The target, a Death-on-curing family protein from Methanomicrobiaceae (possibly a single domain of it): MVDLTVKMIIEVQIHIIMASKHQEDERTEGLVRDYGTLDYLVDEMNYINDSCTKAALMLHGIASRHPFYQGNKRTALAIAEIILMLEGGWYIAAEDEAIDLYVREVACYQHDLNEVKCWLQKNCQKM

The starting design, a 69-residue minibinder: MSELEYYREEAESVFRELRRSGASERLARLLELFEAIVLEEGDPELARRFLEYFRRLAEIHRERRERRR

A model of the two together, with the target as the first chain:
């Protein structure tokens, strides 16, 4: 079983940035602005048993608290989907454009954690 | 051939199937991320779970596209 750690979150960000062709992403792979946020989120996840709530914590926390200089939205979504797939066998059944818009709204502080959890519950389907 | 080399070959097959099925760019990128994680962890059971999951996703996407209203 893969344990979600600060190291793993950073490695996911590194992969996303290295695959990116966006100029603003250049040389930002692995650059963490706020390690404390990553530590907090991983520690808080240990008190949560529900995969949807864990995914919401990571999506909301990474997208809205911006622990990286670049790639916060994409990393937040990837980590949430990793949790949903590995622990619950869930996938996000919404259209890519709707997902992208929602994550941008989360990053702009338009949704709190409970709203993100409800959105995932509404839009996820079991494999 | 090692189990991880087997995984890598199977992941390329699933990747092609996702593209043929019309699966979204997001899902293709997610498969690439999962492949990178599997190679770093070196865990063949994790690799099998990821491949099974993504093969199922490819089927779901193909069925949805064929049922377009």
């Amino acid at each position: 079983m893969v344990d979600l750690t600060v190291k793993m979150i950073i490695e996911v960000q590194i992969h996303i940035i290295m695959a990116s062709k966006h100029q603003e992403d250049e040389r930002t792979e692995g650059l963490v602005r706020d390690y404390g946020t990553l530590d907090y989120l991983v520690d808080e996840m240990n008190y949560i048993n529900d995969s949807c709530t864990k995914a919401a914590l990571m999506l909301h926390g990474i997208a809205s608290r911006h622990p990286f200089y670049q790639g916060n939205k994409r990393t937040a979504l990837a980590i949430a989907e990793i949790i949903l797939m590995l622990e619950g066998g869930w996938y996000i059944a919404a259209e890519d454009e709707a997902i992208d818009l929602y994550v941008r709204e989360v990053a702009c502080y338009q949704h709190d954690l409970n709203e993100v959890k409800c959105w995932l519950q509404k839009n996820c389907q079991k494999m | 051939m090692s189990e991880l080399e087997y995984y890598r070959e199977e992941a390329e097959s699933v990747f092609r199937e996702l593209r043929r099925s019309g699966a979204s760019e997001r899902l293709a990128r997610l498969l690439e991320l999962f492949e990178a994680i599997v190679l770093e962890e070196g865990d063949p059971e994790l690799a099998r779970r990821f491949l099974e999951y993504f093969r199922r996703l490819a089927e779901i996407h193909r069925e949805r596209r064929e049922r377009r209203r």

The binder meets the target mainly through its second and third helices. The second lies against a helical surface that includes target Met8, Val12, His15, Ile82 and Met85, with binder Arg26 reaching the acidic target residues Glu81 and Asp96. The third runs past target Leu86, Tyr91 and Met127. Every structure and outcome here comes from prediction, and none has been measured at the bench. Each variant is compared with the parent, meaning the best design up to that point.

The first variant combines p.Glu40Met, p.Leu46Lys and p.Ile60Arg, and it comes out behind in the prediction. In the parent, binder Glu40 forms a salt bridge with target Lys7, Leu46 touches target Val2, and Ile60 rests on target Tyr91 and Met127. The variant has no reliable placement on the target, so its contacts cannot tell us which mutation is responsible.

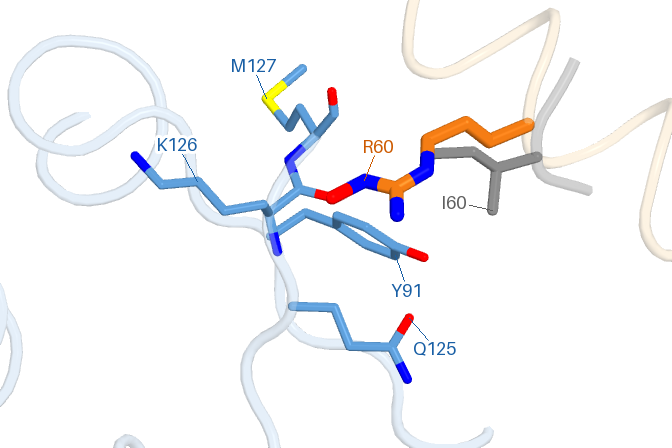
Close-up of p.Ile60Arg near target Tyr91 and Met127, with the old side chain in gray, the new one in orange and target residues in blue. The close-ups each come from a single predicted structure, whose polar contacts are dashed; only those that persist from model to model count as bonds in the text.

With p.Ser24Thr, p.Arg26Lys and p.Phe34His, the design scores below the parent. Binder Ser24 and Arg26 originally share target Asp96, with the arginine also bonding to Glu81 and the Ile92 backbone, while Phe34 covers target Ile82 and Met85. Lysine offers fewer hydrogen bonds than arginine, and histidine is more polar than phenylalanine. Either could matter, but the docking is too uncertain to say.

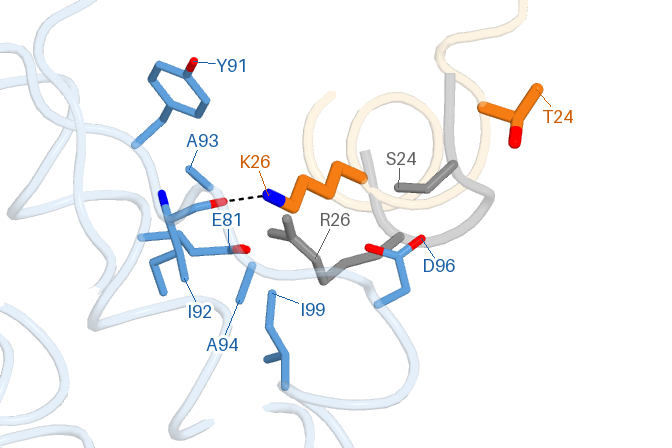
The p.Arg26Lys and p.Ser24Thr mutations beside target Glu81, Ile92 and Asp96.

The set p.Asp43Gln, p.Arg49Tyr and p.Ile60Gln falls behind, again without a dependable pose. Binder Asp43 has no lasting target contact to lose, but Arg49 donates a hydrogen bond to the backbone of target Leu86, and Ile60 supplies a nonpolar surface that glutamine would imitate poorly.

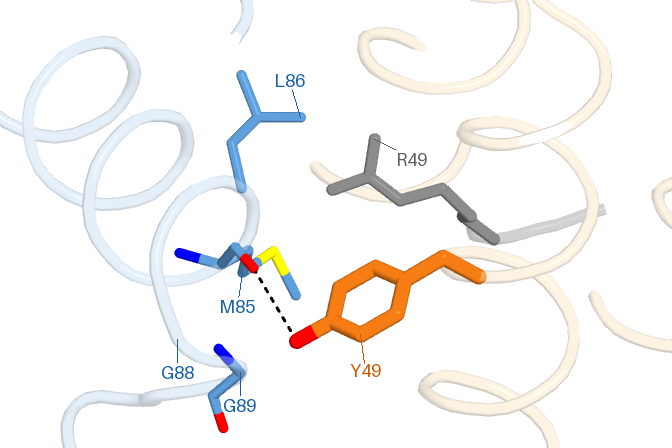
Position 49 with p.Arg49Tyr, near target Met85, Leu86 and Gly89.

On its own, p.Ile60Arg scores below the parent. This one mutation is enough to leave the binder's placement uncertain, and it could account for the first variant's result. I infer that target Tyr91 and Met127 prefer a hydrophobic neighbor here, which also fits the glutamine variant.

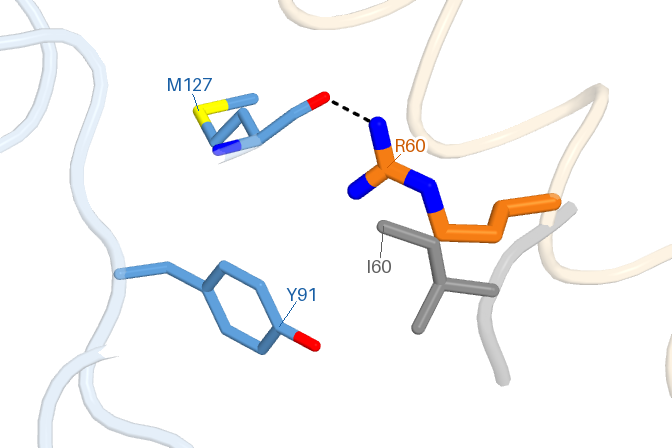
The single mutation p.Ile60Arg against target Tyr91 and Met127.

Combining p.Leu33Ile, p.Arg49Leu and p.Arg64Phe puts the design behind. The mutations alter the shape of the binder residue facing target Val12 and His15, and remove the groups that hydrogen-bond to target Leu86, Tyr91 and Gln125. No trustworthy pose emerges to separate these effects.

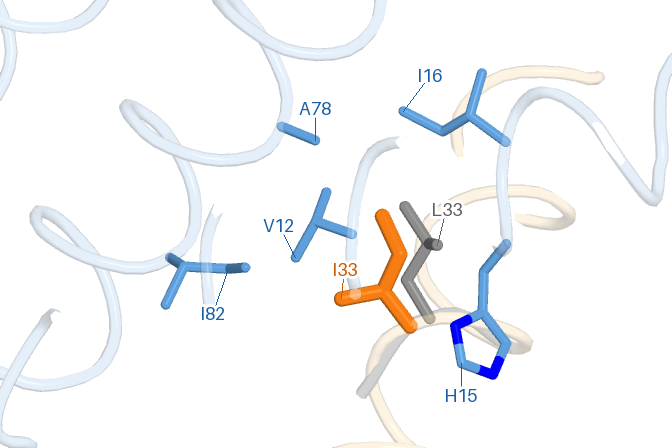
A view of p.Leu33Ile among target Val12, His15, Ile16 and Ile82.

The mutation p.Arg29Asn scores about level with the parent. Binder Arg29 has no consistent partner, whereas asparagine touches target Ile16, and binder Glu32 picks up target Ala19. The added contacts bring no clear gain, and the parent stays.

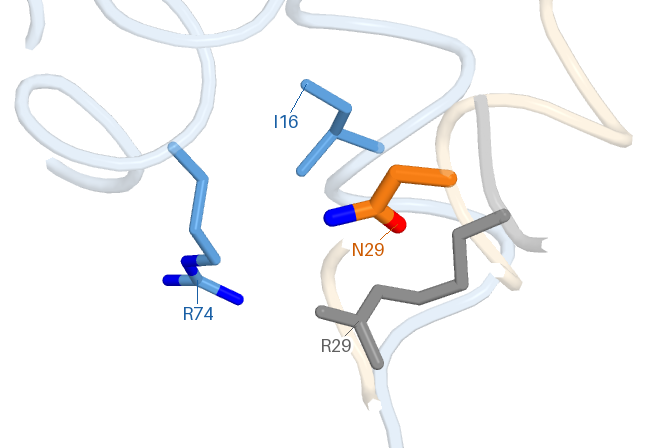
The p.Arg29Asn mutation with target Ile16 and Arg74.

Together, p.Glu40Lys, p.Phe50Asn and p.Tyr53Phe come out roughly even. Reversing the charge at binder position 40 trades a salt bridge with target Lys7 for one with Glu11, formerly a like-charged neighbor. Asn50 still touches target Leu86, and Phe53 keeps target Met85 and Met127 while exchanging Gly89 for Tyr91. Gains and losses may cancel, and none of these mutations is kept.

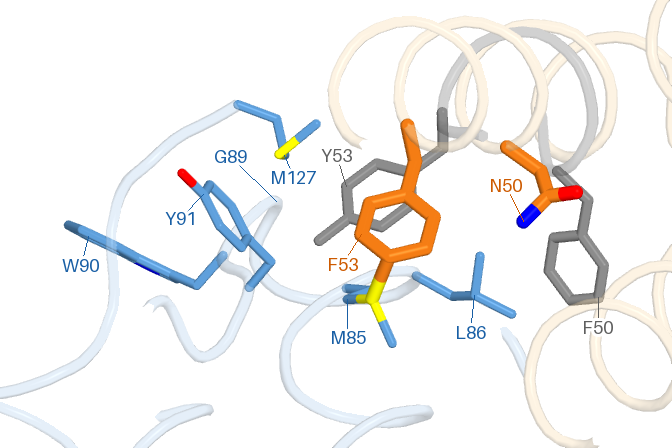
Both p.Tyr53Phe and p.Phe50Asn, shown with target Met85, Leu86, Tyr91 and Met127.

For p.Glu32Thr, the prediction is essentially unchanged. Threonine sits more firmly against target His15, which the glutamate only grazes, but that is not enough to displace the parent.

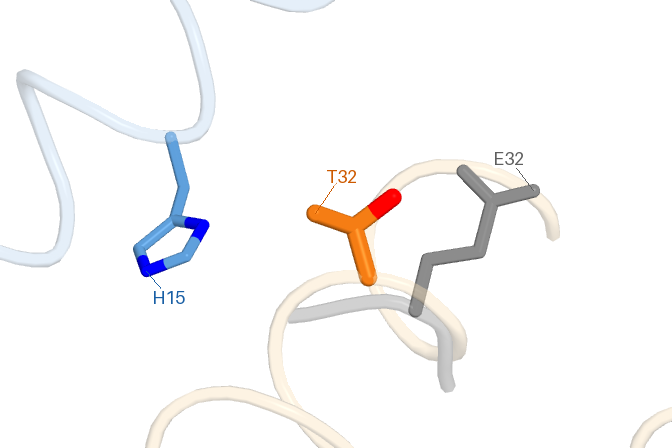
Binder p.Glu32Thr next to target His15.

The variant p.Leu33Gly comes out ahead in the prediction and becomes the parent. Leucine leans on target Val12 and His15, while glycine only brushes Val12 and Ile82. Its neighbors gain, however: binder Ala36 reaches target Glu11, and Arg29 now touches target Arg74 and forms a salt bridge with Asp100. Glycine usually costs helix stability, so my inference is that removing the bulk lets this helix settle better against the target. Isoleucine, tried earlier, would have offered no such room.

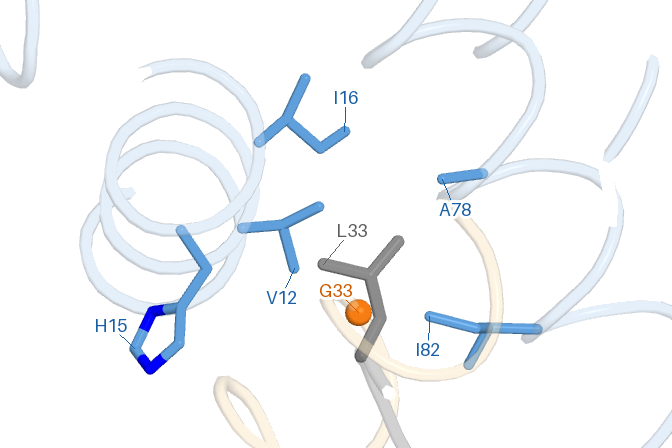
The site of p.Leu33Gly, surrounded by target Val12, His15, Ala78 and Ile82.

A variant carrying p.Arg26Lys, p.Leu30Met and p.Glu35Gln scores below this parent. Binder Lys26 keeps the hydrogen bond to the target Ile92 backbone but loses the salt bridges with Glu81 and Asp96, and Ser24 also lets go of Asp96. Met30 adds target Met85, and Gln35 gains contact with target His15. The thinner polar network is the likeliest cause, since arginine's broad guanidinium group can serve several partners more easily than lysine's amine, though the mutation is not isolated.

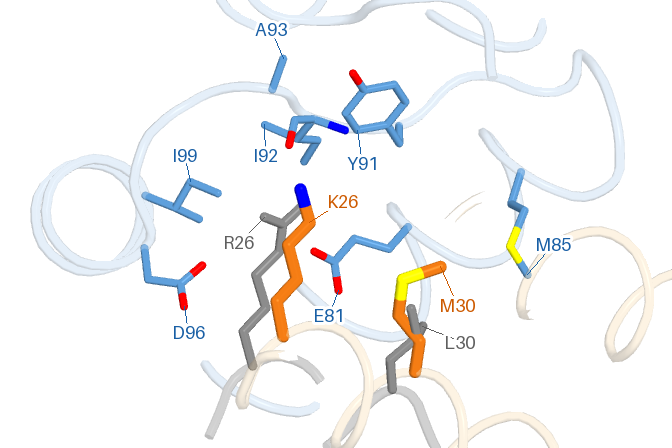
Mutations p.Arg26Lys and p.Leu30Met near target Glu81, Met85, Ile92 and Asp96.

Tried on the Gly33 parent, p.Arg29Asn scores above it and is carried forward. Binder position 29 gives up its salt bridge with target Asp100, keeps Arg74 and adds Ile16. Binder Glu25 gains a hydrogen bond to target His22, and Glu32 reaches target Ile16. The same mutation made no difference alongside Leu33, so the background matters. Perhaps a short, neutral residue helps only once the helix has settled beside the positive target Arg74.

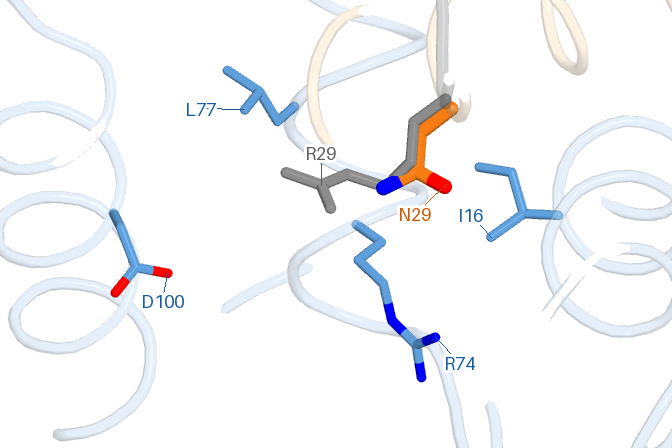
Position 29 with p.Arg29Asn, amid target Ile16, Arg74, Leu77 and Asp100.

The combination p.Arg26Glu, p.Glu35Leu and p.Arg64Met lands far behind. The pose shifts, and none of the new side chains holds a regular target contact. Binder Glu26 brings a negative charge to where arginine paired with target Glu81 and Asp96. Met64 cannot make the hydrogen bonds that Arg64 now forms with the backbone of target Ala93 and Ala94. Both are plausible causes.

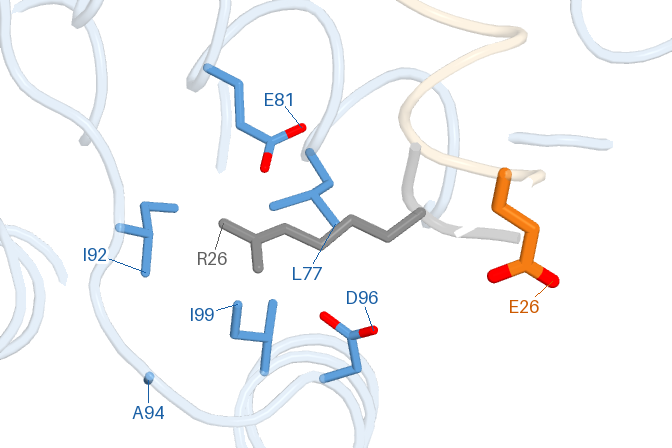
The p.Arg26Glu mutation with target Glu81, Ile92, Asp96 and Ile99.

With p.Glu40Met, p.Leu46Lys and p.Arg56Glu, the design comes out ahead, and all three enter the parent. Binder Met40 gives up the salt bridge to target Lys7 and only skims Glu11, but the like-charge pairing with Glu11 is gone. Lys46 swaps contact with target Val2 for a hydrogen bond to the Met1 backbone, and Glu56 stays on target Met127. Meanwhile, binder Phe34 leaves target Ile82 and Met85. Credit cannot be divided, though two of these mutations appeared in the first variant, which supports suspecting Arg60 there.

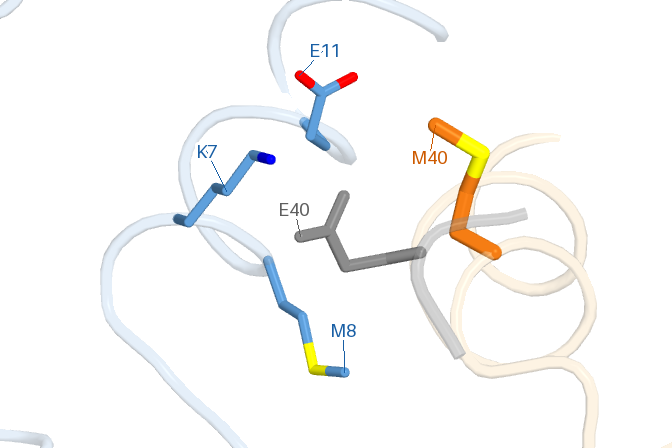
A close view of p.Glu40Met by target Lys7, Met8 and Glu11.

Next come p.Ala23Gly, p.Ile37Val and p.Tyr53Val, which score above the parent and are kept. Binder position 23 has no persistent target contact either way, and Val37 touches the target more lightly than isoleucine did. Val53 retains target Met85, Gly89 and Met127 and adds Tyr91. Elsewhere, binder Lys46 reaches target Leu86, Glu56 meets target Tyr91, and His61 hydrogen-bonds to target Asp96. Smaller side chains may let the third helix lie closer, but the gain belongs to the group.

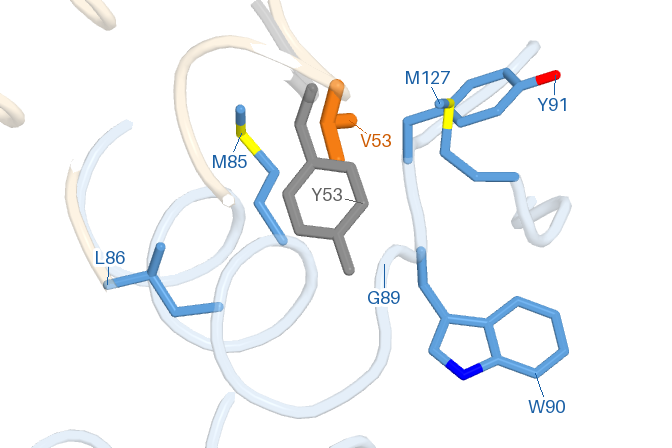
Binder p.Tyr53Val facing target Met85, Gly89, Tyr91 and Met127.

The single mutation p.Arg49His scores far below the parent. Histidine keeps arginine's contact with target Leu86 and even adds a hydrogen bond to the Met85 backbone. Yet binder Lys46 loses target Leu86, and Val53 loses target Gly89 and Tyr91. A long, flexible side chain may seat this helix better, which would also fit the tyrosine and leucine variants.

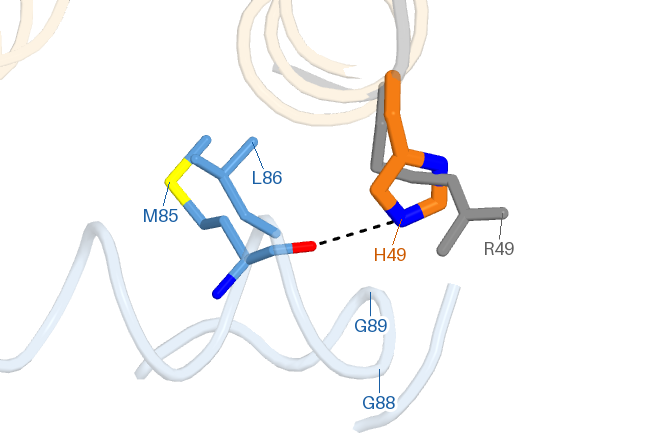
The p.Arg49His mutation alongside target Met85, Leu86 and Gly89.

Alone, p.Phe50Ala comes out far behind. Binder Phe50 covers target Met85, whereas alanine only grazes Leu86. Binder Phe34 regains target Ile82 and Met85 and adds Leu86, but the same Lys46 and Val53 contacts disappear. The ring seems to help position the helix in this parent, although asparagine was tolerated in an earlier background with other mutations.

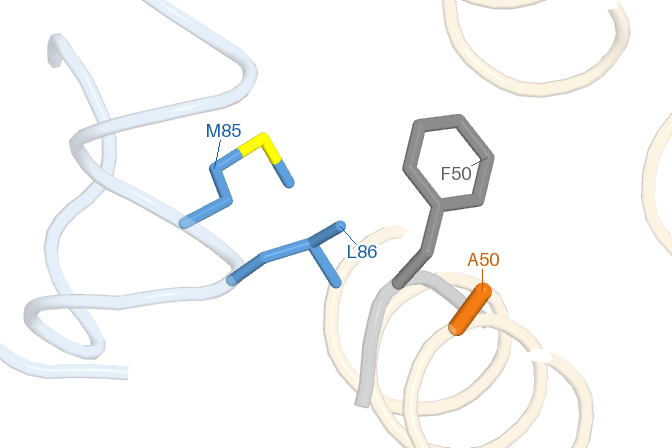
Position 50 with p.Phe50Ala, next to target Met85 and Leu86.

The variant with p.Glu35Ala, p.Arg55Glu and p.Arg64Lys also drops far below the parent. Binder position 35 hardly meets the target, and position 55 has no stable contact with it. The clearest local change is at Lys64, which loses arginine's hydrogen bonds to the target Ala93 and Ala94 backbone and its contact with Glu95. That suggests charge alone is insufficient, though the other mutations could contribute. The Lys46 and Val53 losses recur, so they may reflect a general loosening of the fit.

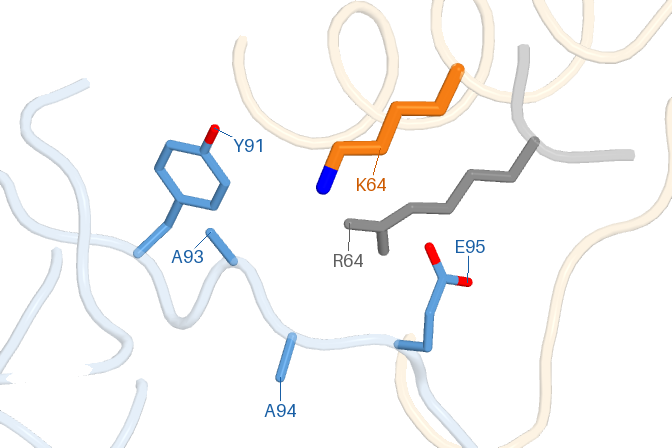
A view of p.Arg64Lys with target Ala93, Ala94 and Glu95.

Putting p.Glu35Val, p.Arg49His and p.Phe50Asn together leaves the design behind. Binder Val35 remains marginal, His49 hydrogen-bonds to the target Leu86 backbone, and Asn50 touches Leu86 instead of Met85. Binder Lys46 loses both target Met1 and Leu86. The drop is smaller than for p.Arg49His alone, and the contacts do not explain why.

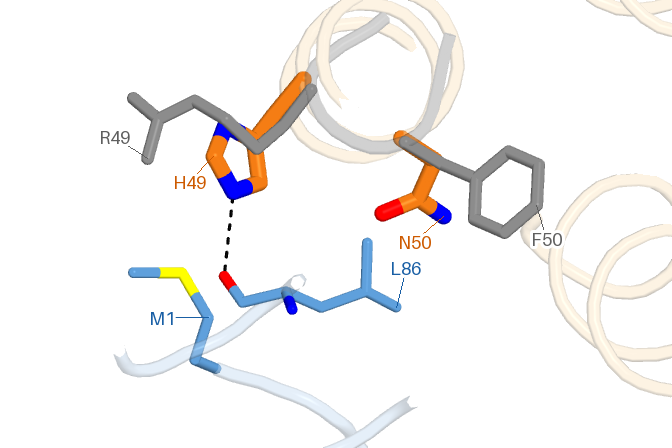
Mutations p.Arg49His and p.Phe50Asn near target Met1 and Leu86, with the old binder overlaid on the new pose.

The set p.Leu30Ala, p.Phe50Met and p.Phe54Trp scores far below the parent. Binder Leu30 fills the space against target Glu81, Ile82 and Met85, while alanine makes only faint contact with Ala78 and Glu81. Met50 moves to target Leu86, and Trp54 loses phenylalanine's light touch on Met85. All three positions thus withdraw from target Met85, which plausibly explains the result.

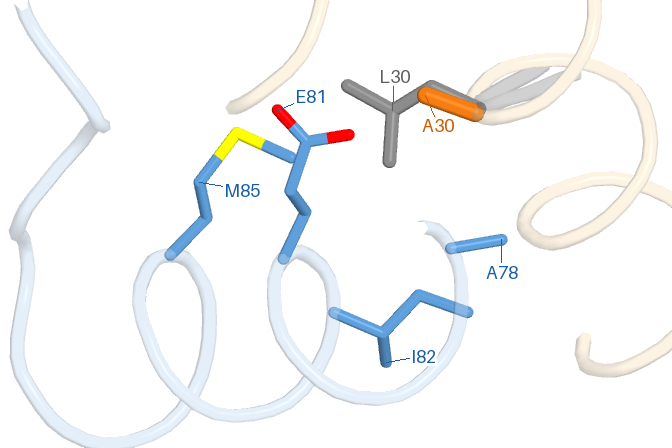
The p.Leu30Ala mutation among target Ala78, Glu81, Ile82 and Met85.

The best design overall carries p.Ala23Gly, p.Arg29Asn, p.Leu33Gly, p.Ile37Val, p.Glu40Met, p.Leu46Lys, p.Tyr53Val and p.Arg56Glu. It comes out far ahead of the start, with a confidently predicted interface.

Its sequence: MSELEYYREEAESVFRELRRSGGSERLANLLEGFEAVVLMEGDPEKARRFLEVFRELAEIHRERRERRR

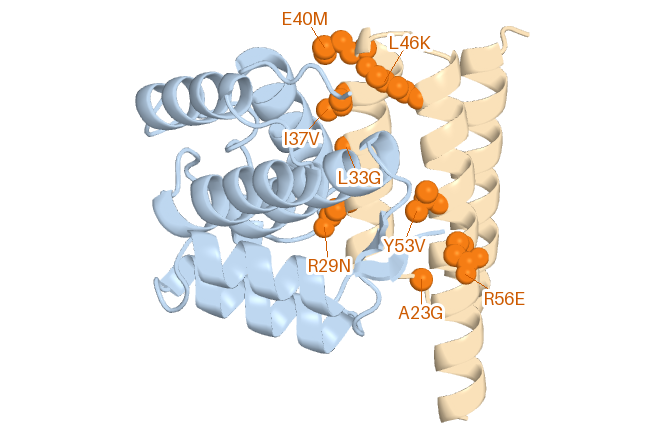
The whole final complex, with the target in pale blue, the binder in pale orange and side chains that differ from the start as orange spheres.

For this target, the predictions favor a hydrophobic center with arginines on its flanks. Binder Leu30, Phe50 and Val53 cover target Met85, while Val53, Leu57 and Ile60 lie against target Tyr91. Binder Arg26 ties together target Glu81, Asp96 and the Ile92 backbone, Arg64 bonds to the backbone of target Ala93 and Ala94, and Arg49 lies along target Leu86. The evidence from single mutations is clearest for Arg49, Phe50 and Ile60, while the case for Arg26, Leu30 and Arg64 rests on combined changes.

Facing target Val12 and Ile16, the predictions favor less bulk: glycine at binder position 33 and, with it, asparagine at 29. Met40, Lys46 and Glu56 are favored as a group, as are Gly23, Val37 and Val53. They argue against a charged or polar residue at 60, an acid at 26, alanine at 30 or 50, histidine at 49, and treating lysine as a stand-in for arginine at 26 or 64.